The target is a fungal ubiquitin-conjugating enzyme, E2 2, from the sordariomyceta, and the binder is a 66-residue miniprotein with three helices.

Target sequence: MAPPPPKSGAAGLLARQLKEMQSDKNLPGISCGLVNDSNVFEWEVMLMISDDCKYYGGANFRANLSFPQSYPLMPPTMTFLTPIPFHPNVYPSGAVCISILHPPEDDKYGYESASERWSPVQSPETILISVISLLHSPNDESPANVEAAVLWREEQKTGGREFRRRTRKCVRESLGED

Starting binder sequence: SQQARILEDLREIGYTDEQLREMAVVAGREARRFRRDPYLSRELQRRASERLEAVLRAPEQELRAR

The site on the target spans a helical face from Glu125 to His136, the preceding loop around Pro120 and Val121, the loop bearing Pro72 and Leu73, and an N-terminal stretch that includes Arg16, Glu20, Asp24 and Pro28. All structures here are models, and every effect on binding is a prediction drawn from them rather than a measurement. Each variant is made from the running best, initially the starting design, and compared with it.

## Variant 1: Arg51 to Glu

Binder Arg51, in helix 3, forms salt bridges with target Glu20 and Glu125. The Glu variant is predicted to bind far worse and is dropped. Its placement on the target is too uncertain to assign contacts, but a carboxylate between these acidic residues would probably turn attraction into repulsion.

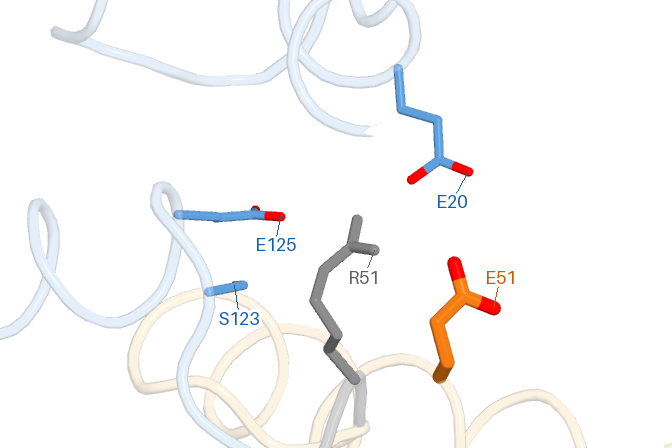
Arg51 to Glu, overlaid on the earlier design's pose, with the old side chain in gray, the new one in orange, and target Glu20, Ser123 and Glu125 in blue. These views use one predicted model apiece and draw its polar contacts as dashes; some don't hold up in repeat predictions, and the text doesn't count them.

## Variant 2: Leu10 to Ala and Leu52 to Met

Binder Leu10, in helix 1, only grazes target Pro72, while Leu52, in helix 3, lies against target Val121 and Thr126. Relative to the running best, the pair leaves the predicted association essentially unaltered and is not kept. Ala10 makes no consistent contact, Met52 additionally reaches target Gln122, and binder Phe34 loses touch with target Ser130. The mutations could each be neutral or could offset one another.

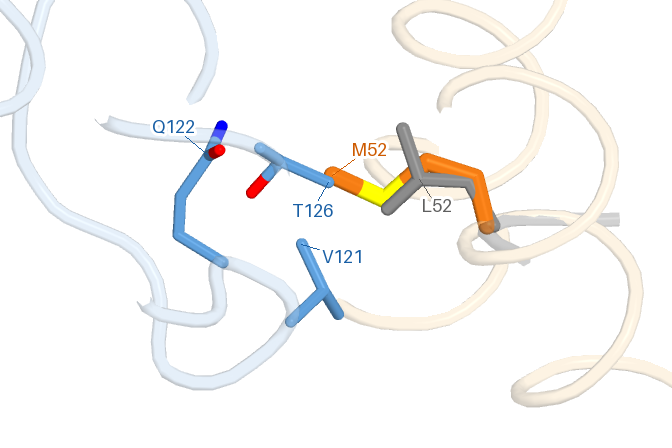
Leu52 to Met, with target Val121, Gln122 and Thr126.

## Variant 3: Asp37 to Glu

Binder Asp37, in the loop between helices 2 and 3, hydrogen-bonds to target Ser133. The computed result for Glu is a large loss in affinity, and Asp stays. Glu37 still makes that hydrogen bond, so the contacts do not explain the loss. The longer side chain may suit the loop's geometry less well.

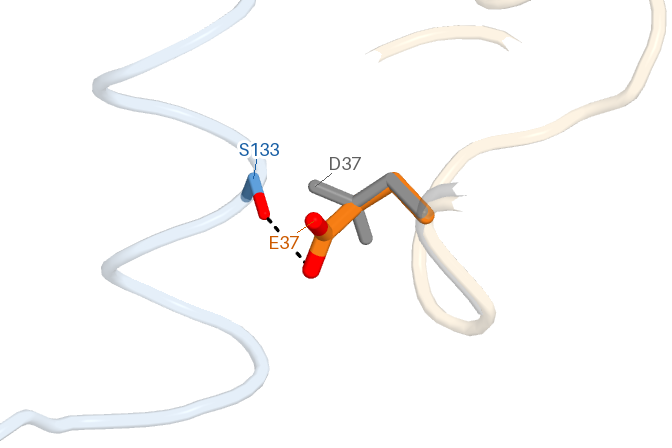
Asp37 to Glu, with target Ser133.

## Variant 4: Phe34 to Asn

Binder Phe34, in helix 2, rests on target Thr126, Ile129 and Ser130. With Asn in place, the binder is expected to bind much worse, and the mutation is discarded. No reliable binding mode emerges. A small amide probably cannot cover the nonpolar surface that the aromatic ring buries.

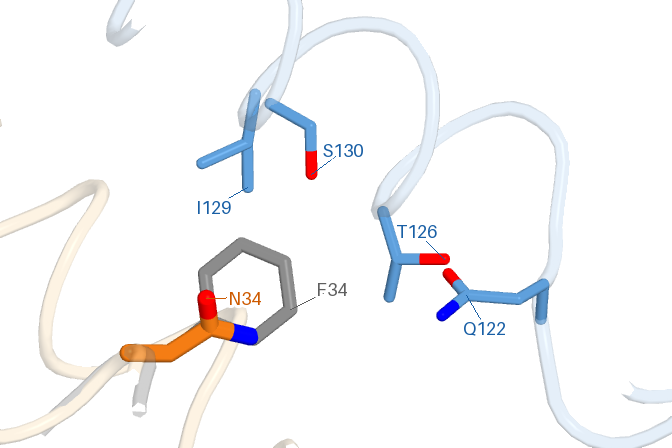
Phe34 to Asn, with target Gln122, Thr126, Ile129 and Ser130.

## Variant 5: Asp9 to Asn and Ala27 to Gln

Binder Asp9, in helix 1, forms a salt bridge with target Arg16, and Ala27, in helix 2, sits against target Val121. This variant is dropped, with far weaker predicted binding. Asn9 loses the salt bridge and only brushes target Gly9 and Leu13, while Gln27 still meets Val121. Either the missing charge or a larger polar group beside the valine could be responsible.

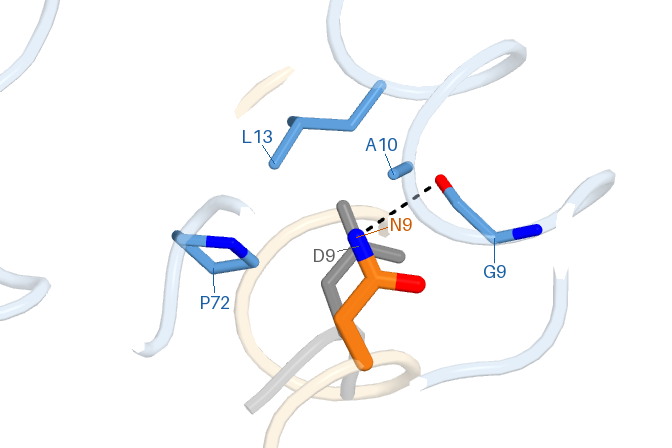
Asp9 to Asn, with the old binder overlaid on the new pose, and target Gly9, Ala10, Leu13 and Pro72.

## Variant 6: Arg47 to Glu

Binder Arg47, in helix 3, pairs with target Asp24 and Glu125 and leans on target Leu27. Relative to the running best, Glu scarcely alters the modelled association, so Arg is retained. Glu47 lies close to the same acidic residues, but keeps the Leu27 contact and hydrogen-bonds to target Asn26. That new bond may partly compensate for the unfavorable charge.

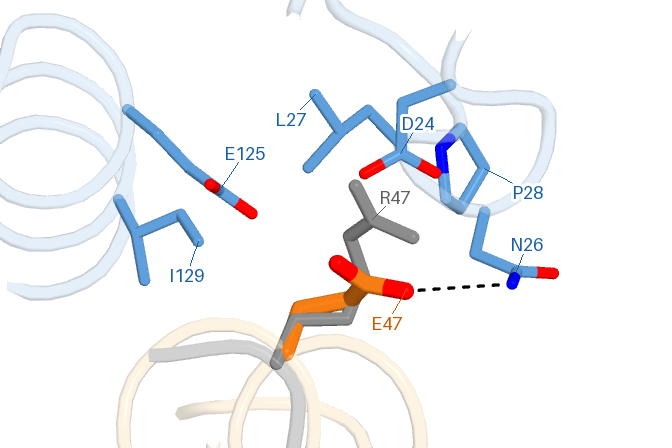
Arg47 to Glu, with target Asp24, Asn26, Leu27 and Glu125.

## Variant 7: Tyr15 to Phe and Leu56 to Lys

Binder Tyr15, in the loop after helix 1, contacts target Leu73 and Pro120, whereas Leu56, in helix 3, has no persistent partner on the target. The prediction is a gain in affinity, and this variant becomes the running best. Phe15 also reaches target Pro72, while Lys56 remains out of contact. Losing the hydroxyl may suit this nonpolar patch, or lysine may suit the binder's surface, and neither mutation can be credited alone.

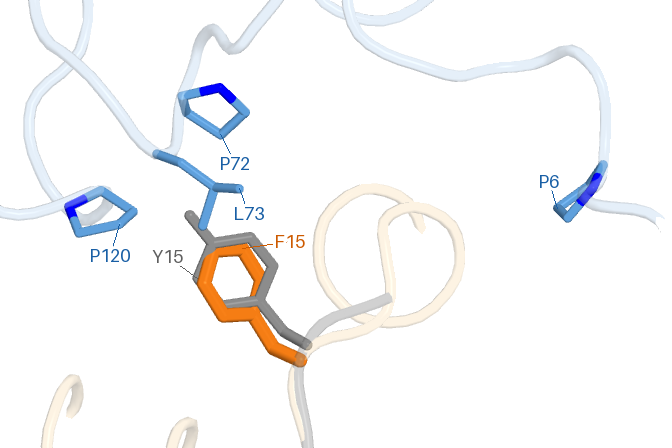
Tyr15 to Phe, with target Pro72, Leu73 and Pro120.

## Variant 8: Gln2 to Tyr

Binder Gln2, at the start of helix 1, makes only glancing contact with target Glu20. With Tyr in place, the modelled binder binds about the same, and the mutation is not adopted. The ring lies against Glu20, and binder Val26 meets target Val121. Covering a charged side chain at the rim probably buries little useful surface.

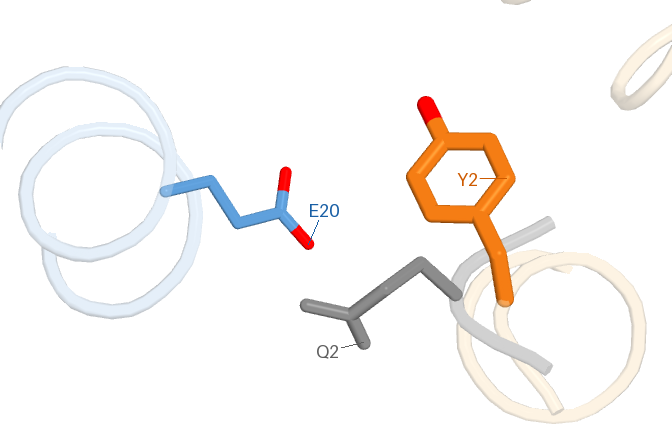
Gln2 to Tyr, with target Glu20.

## Variant 9: Phe15 to Ile

Binder Phe15 covers target Pro72, Leu73 and Pro120. The Ile variant shows neither gain nor loss in predicted binding, and Phe stays. Ile15 retains only a faint contact with Leu73, although binder Val26 again meets target Val121. The ring's contacts thus seem dispensable, which cautions against attributing the gain in variant 7 to them.

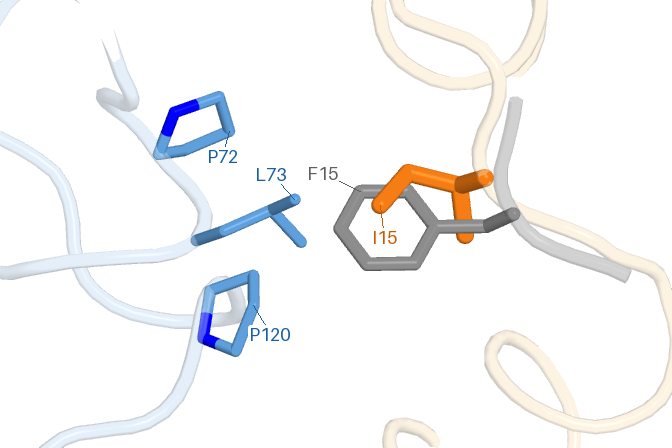
Phe15 to Ile, with target Pro72, Leu73 and Pro120.

## Variant 10: Glu43 to Ile

Binder Glu43, early in helix 3, lies against target Pro28. Relative to the running best, Ile greatly weakens the predicted association and is rejected. Ile43 leaves Pro28 and just skims target Ile129. The binder settles differently, gaining contacts through helix 1 while its Glu30 and Phe34 lose those with target Glu116 and Ser130, respectively. The branched side chain may be incompatible with the original seating.

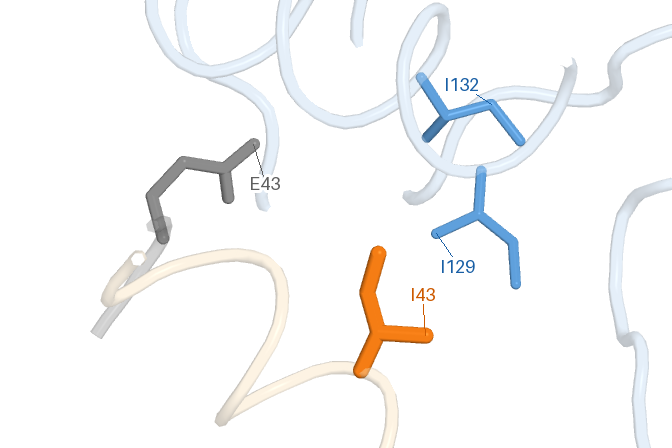
Glu43 to Ile, with the old binder overlaid on the new pose, and target Ile129 and Ile132.

## Variant 11: Leu40 to Ala

Binder Leu40, in the loop before helix 3, nestles against target Ile129 and Ser133. The models point to a large loss in affinity with Ala, so Leu remains. Ala40 reaches only Ser133. Nearby contacts rearrange, with binder Glu43 leaving target Pro28 and binder Leu44 exchanging target Ile132 for Leu27. Truncation likely opens a gap in the hydrophobic center of the interface.

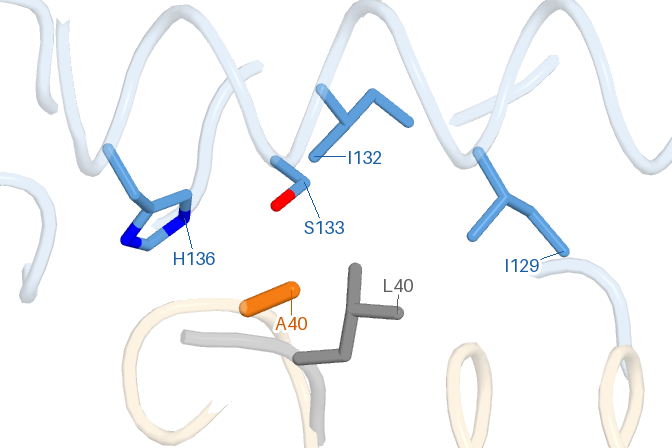
Leu40 to Ala, with target Ile129, Ile132, Ser133 and His136.

## Variant 12: Tyr39 to Lys

Binder Tyr39, in the same loop, rests on target His136 and Ser137. With Lys in place, binding is expected to be about the same, and the running best is unchanged. Lys39 touches the same residues, suggesting that its aliphatic stem can stand in for the ring. Elsewhere, binder Arg33 loses its hydrogen bond to target Ser130, and binder Arg47 gains one to the backbone of target Asn26.

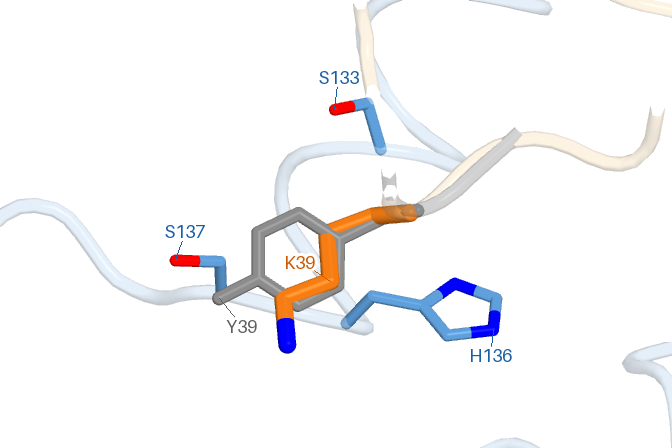
Tyr39 to Lys, with target Ser133, His136 and Ser137.

## Variant 13: Leu52 to Met

Binder Leu52, which contacts target Val121 and Thr126, is now mutated alone. The Met variant is predicted to bind better and becomes the running best. Met52 adds target Gln122, while binder Val26 meets target Val121, binder Arg51 meets target Ser123, and binder Phe34 parts from target Ser130. The flexible, unbranched side chain probably fits this surface more closely. Leu10 to Ala may have masked the benefit in variant 2, although that background also lacked Phe15 and Lys56.

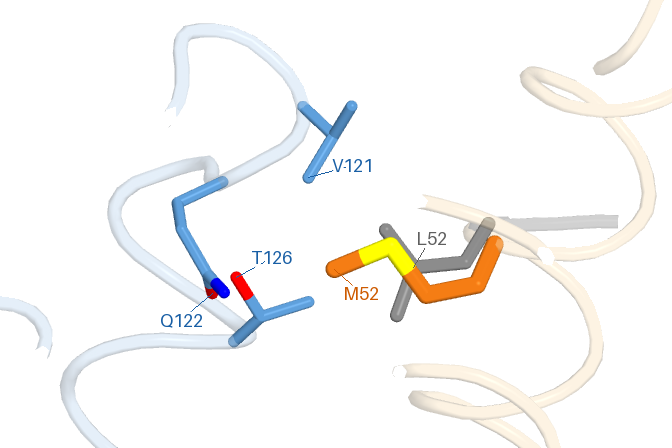
Leu52 to Met, with target Val121, Gln122 and Thr126.

## Variant 14: Arg33 to Gln

Binder Arg33, in helix 2, hydrogen-bonds to target Ser130. Relative to the running best, Gln weakens the computed association and is not kept. Gln33 makes no lasting contact, and binder Glu30 loses its hydrogen bond to target Gln122. Glutamine may be too short to reach the target, although variant 12 suggests that the Ser130 bond alone is not decisive.

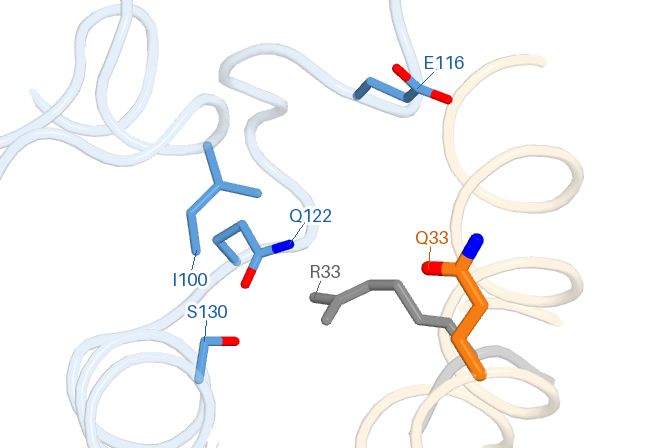
Arg33 to Gln, with target Ile100, Glu116, Gln122 and Ser130.

## Variant 15: Val26 to Glu

Binder Val26, in helix 2, lies against target Val121 in the running best. The prediction for Glu is a loss in affinity, so Val stays. Glu26 gives up that contact for a hydrogen bond to target Ser119. The bond probably does not repay the lost nonpolar contact and the cost of partly desolvating a carboxylate.

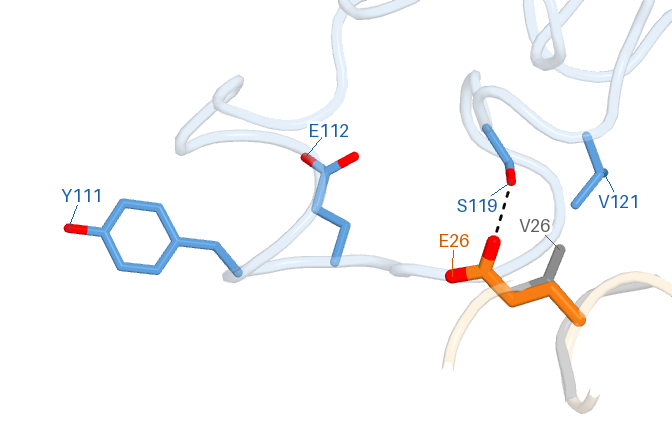
Val26 to Glu, with target Tyr111, Glu112, Ser119 and Val121.

## Variant 16: Asp37 to Ala

Binder Asp37, the hydrogen-bond partner of target Ser133, is this time shortened. With Ala in place, the modelled binder binds worse, and the mutation is set aside. Ala37 cannot make the bond and only grazes Ser133, and binder Ala27 loses contact with target Val121. Together with variant 3, this suggests that both the polar group and the length of Asp matter.

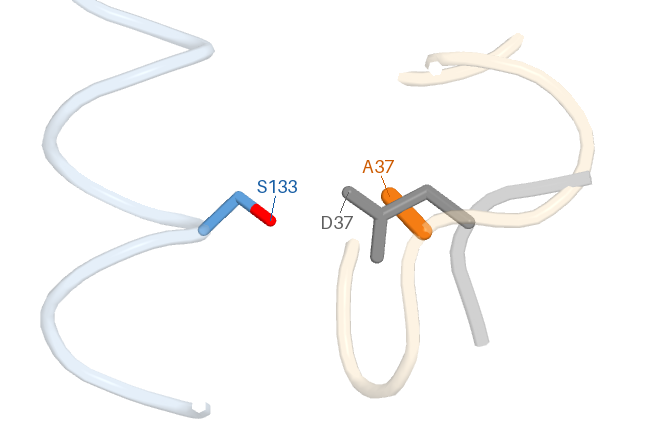
Asp37 to Ala, with target Ser133.

## Variant 17: Gln61 to Glu

Binder Gln61, late in helix 3, has no regular contact with the target. The Glu variant is kept as the running best, with better predicted binding. Glu61 also stays clear of the target, so the contacts offer no explanation. An effect on helix stability or overall charge is possible.

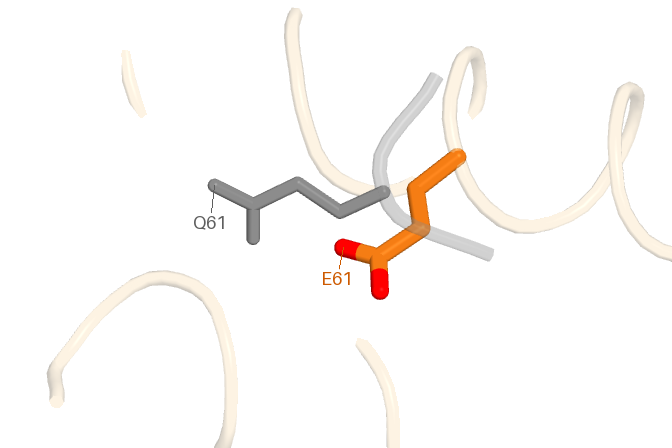
Gln61 to Glu, with no target residue near enough to be drawn.

## Variant 18: Glu12 to Asp

Binder Glu12, in helix 1, forms a salt bridge with target Arg16 in the running best. Shortening it to Asp leaves the predicted association about the same, and Glu is retained. Asp12 preserves the salt bridge, although binder Arg51 loses some contact with target Ser123. Either acidic side chain appears able to reach the flexible arginine.

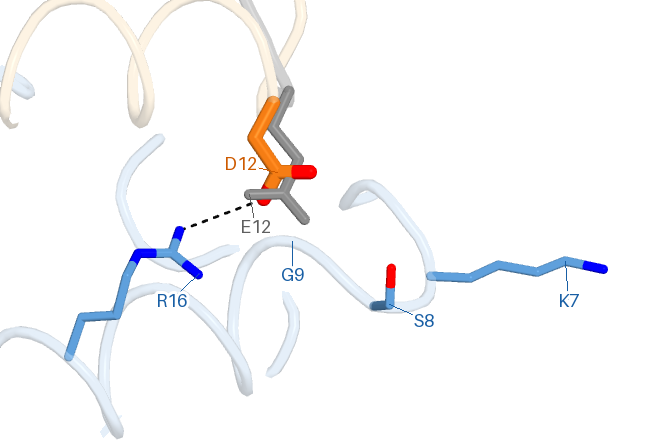
Glu12 to Asp, with target Lys7, Ser8, Gly9 and Arg16.

## The final design

The best design overall is variant 17, which carries Tyr15 to Phe, Leu52 to Met, Leu56 to Lys and Gln61 to Glu. It is predicted to bind far better than the starting design, and its interface is modelled with confidence.

Final binder sequence: SQQARILEDLREIGFTDEQLREMAVVAGREARRFRRDPYLSRELQRRASERMEAVKRAPEEELRAR

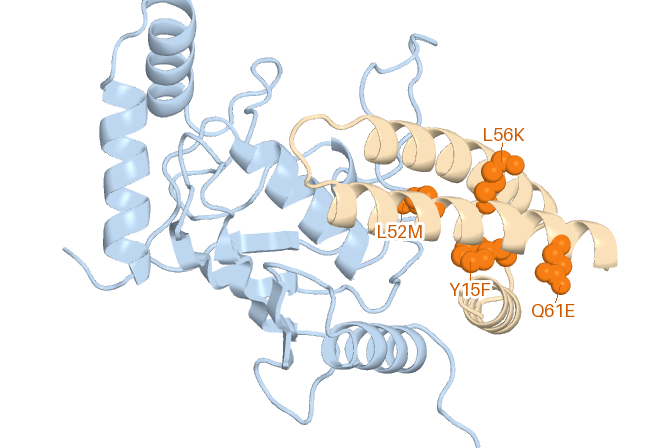
The final complex, with the target in pale blue, the binder in pale orange and the side chains that differ from the start as orange spheres.

## What the predictions favor

The predictions favor substantial hydrophobic side chains over target Thr126 and Ile129, supplied by binder Phe34 and Leu40 and flanked by the untested Leu44 and Ala48. Around target Val121, they favor nonpolar residues, with Met preferred to Leu at binder position 52 and Val to Glu at 26.

Among the binder's polar positions, the models prefer Asp at 37 for target Ser133, Arg at 33 near target Ser130, and Glu at 43 beside target Pro28. Arg is strongly preferred to Glu at 51, although in the final model it hydrogen-bonds to target Ser123 in place of its original salt bridges. Acidic residues at binder positions 9 and 12 complement target Arg16, though Asp9 was never mutated alone. Binder positions 2, 12, 15, 39 and 47 tolerate the single mutations tried, and Glu is favored at 61 for reasons the interface does not reveal.

The predictions argue against shrinking binder Phe34 or Leu40, placing an acid at 26 or 51, lengthening or truncating Asp37, replacing Arg33 with Gln, introducing Ile at 43, and combining Asn9 with Gln27.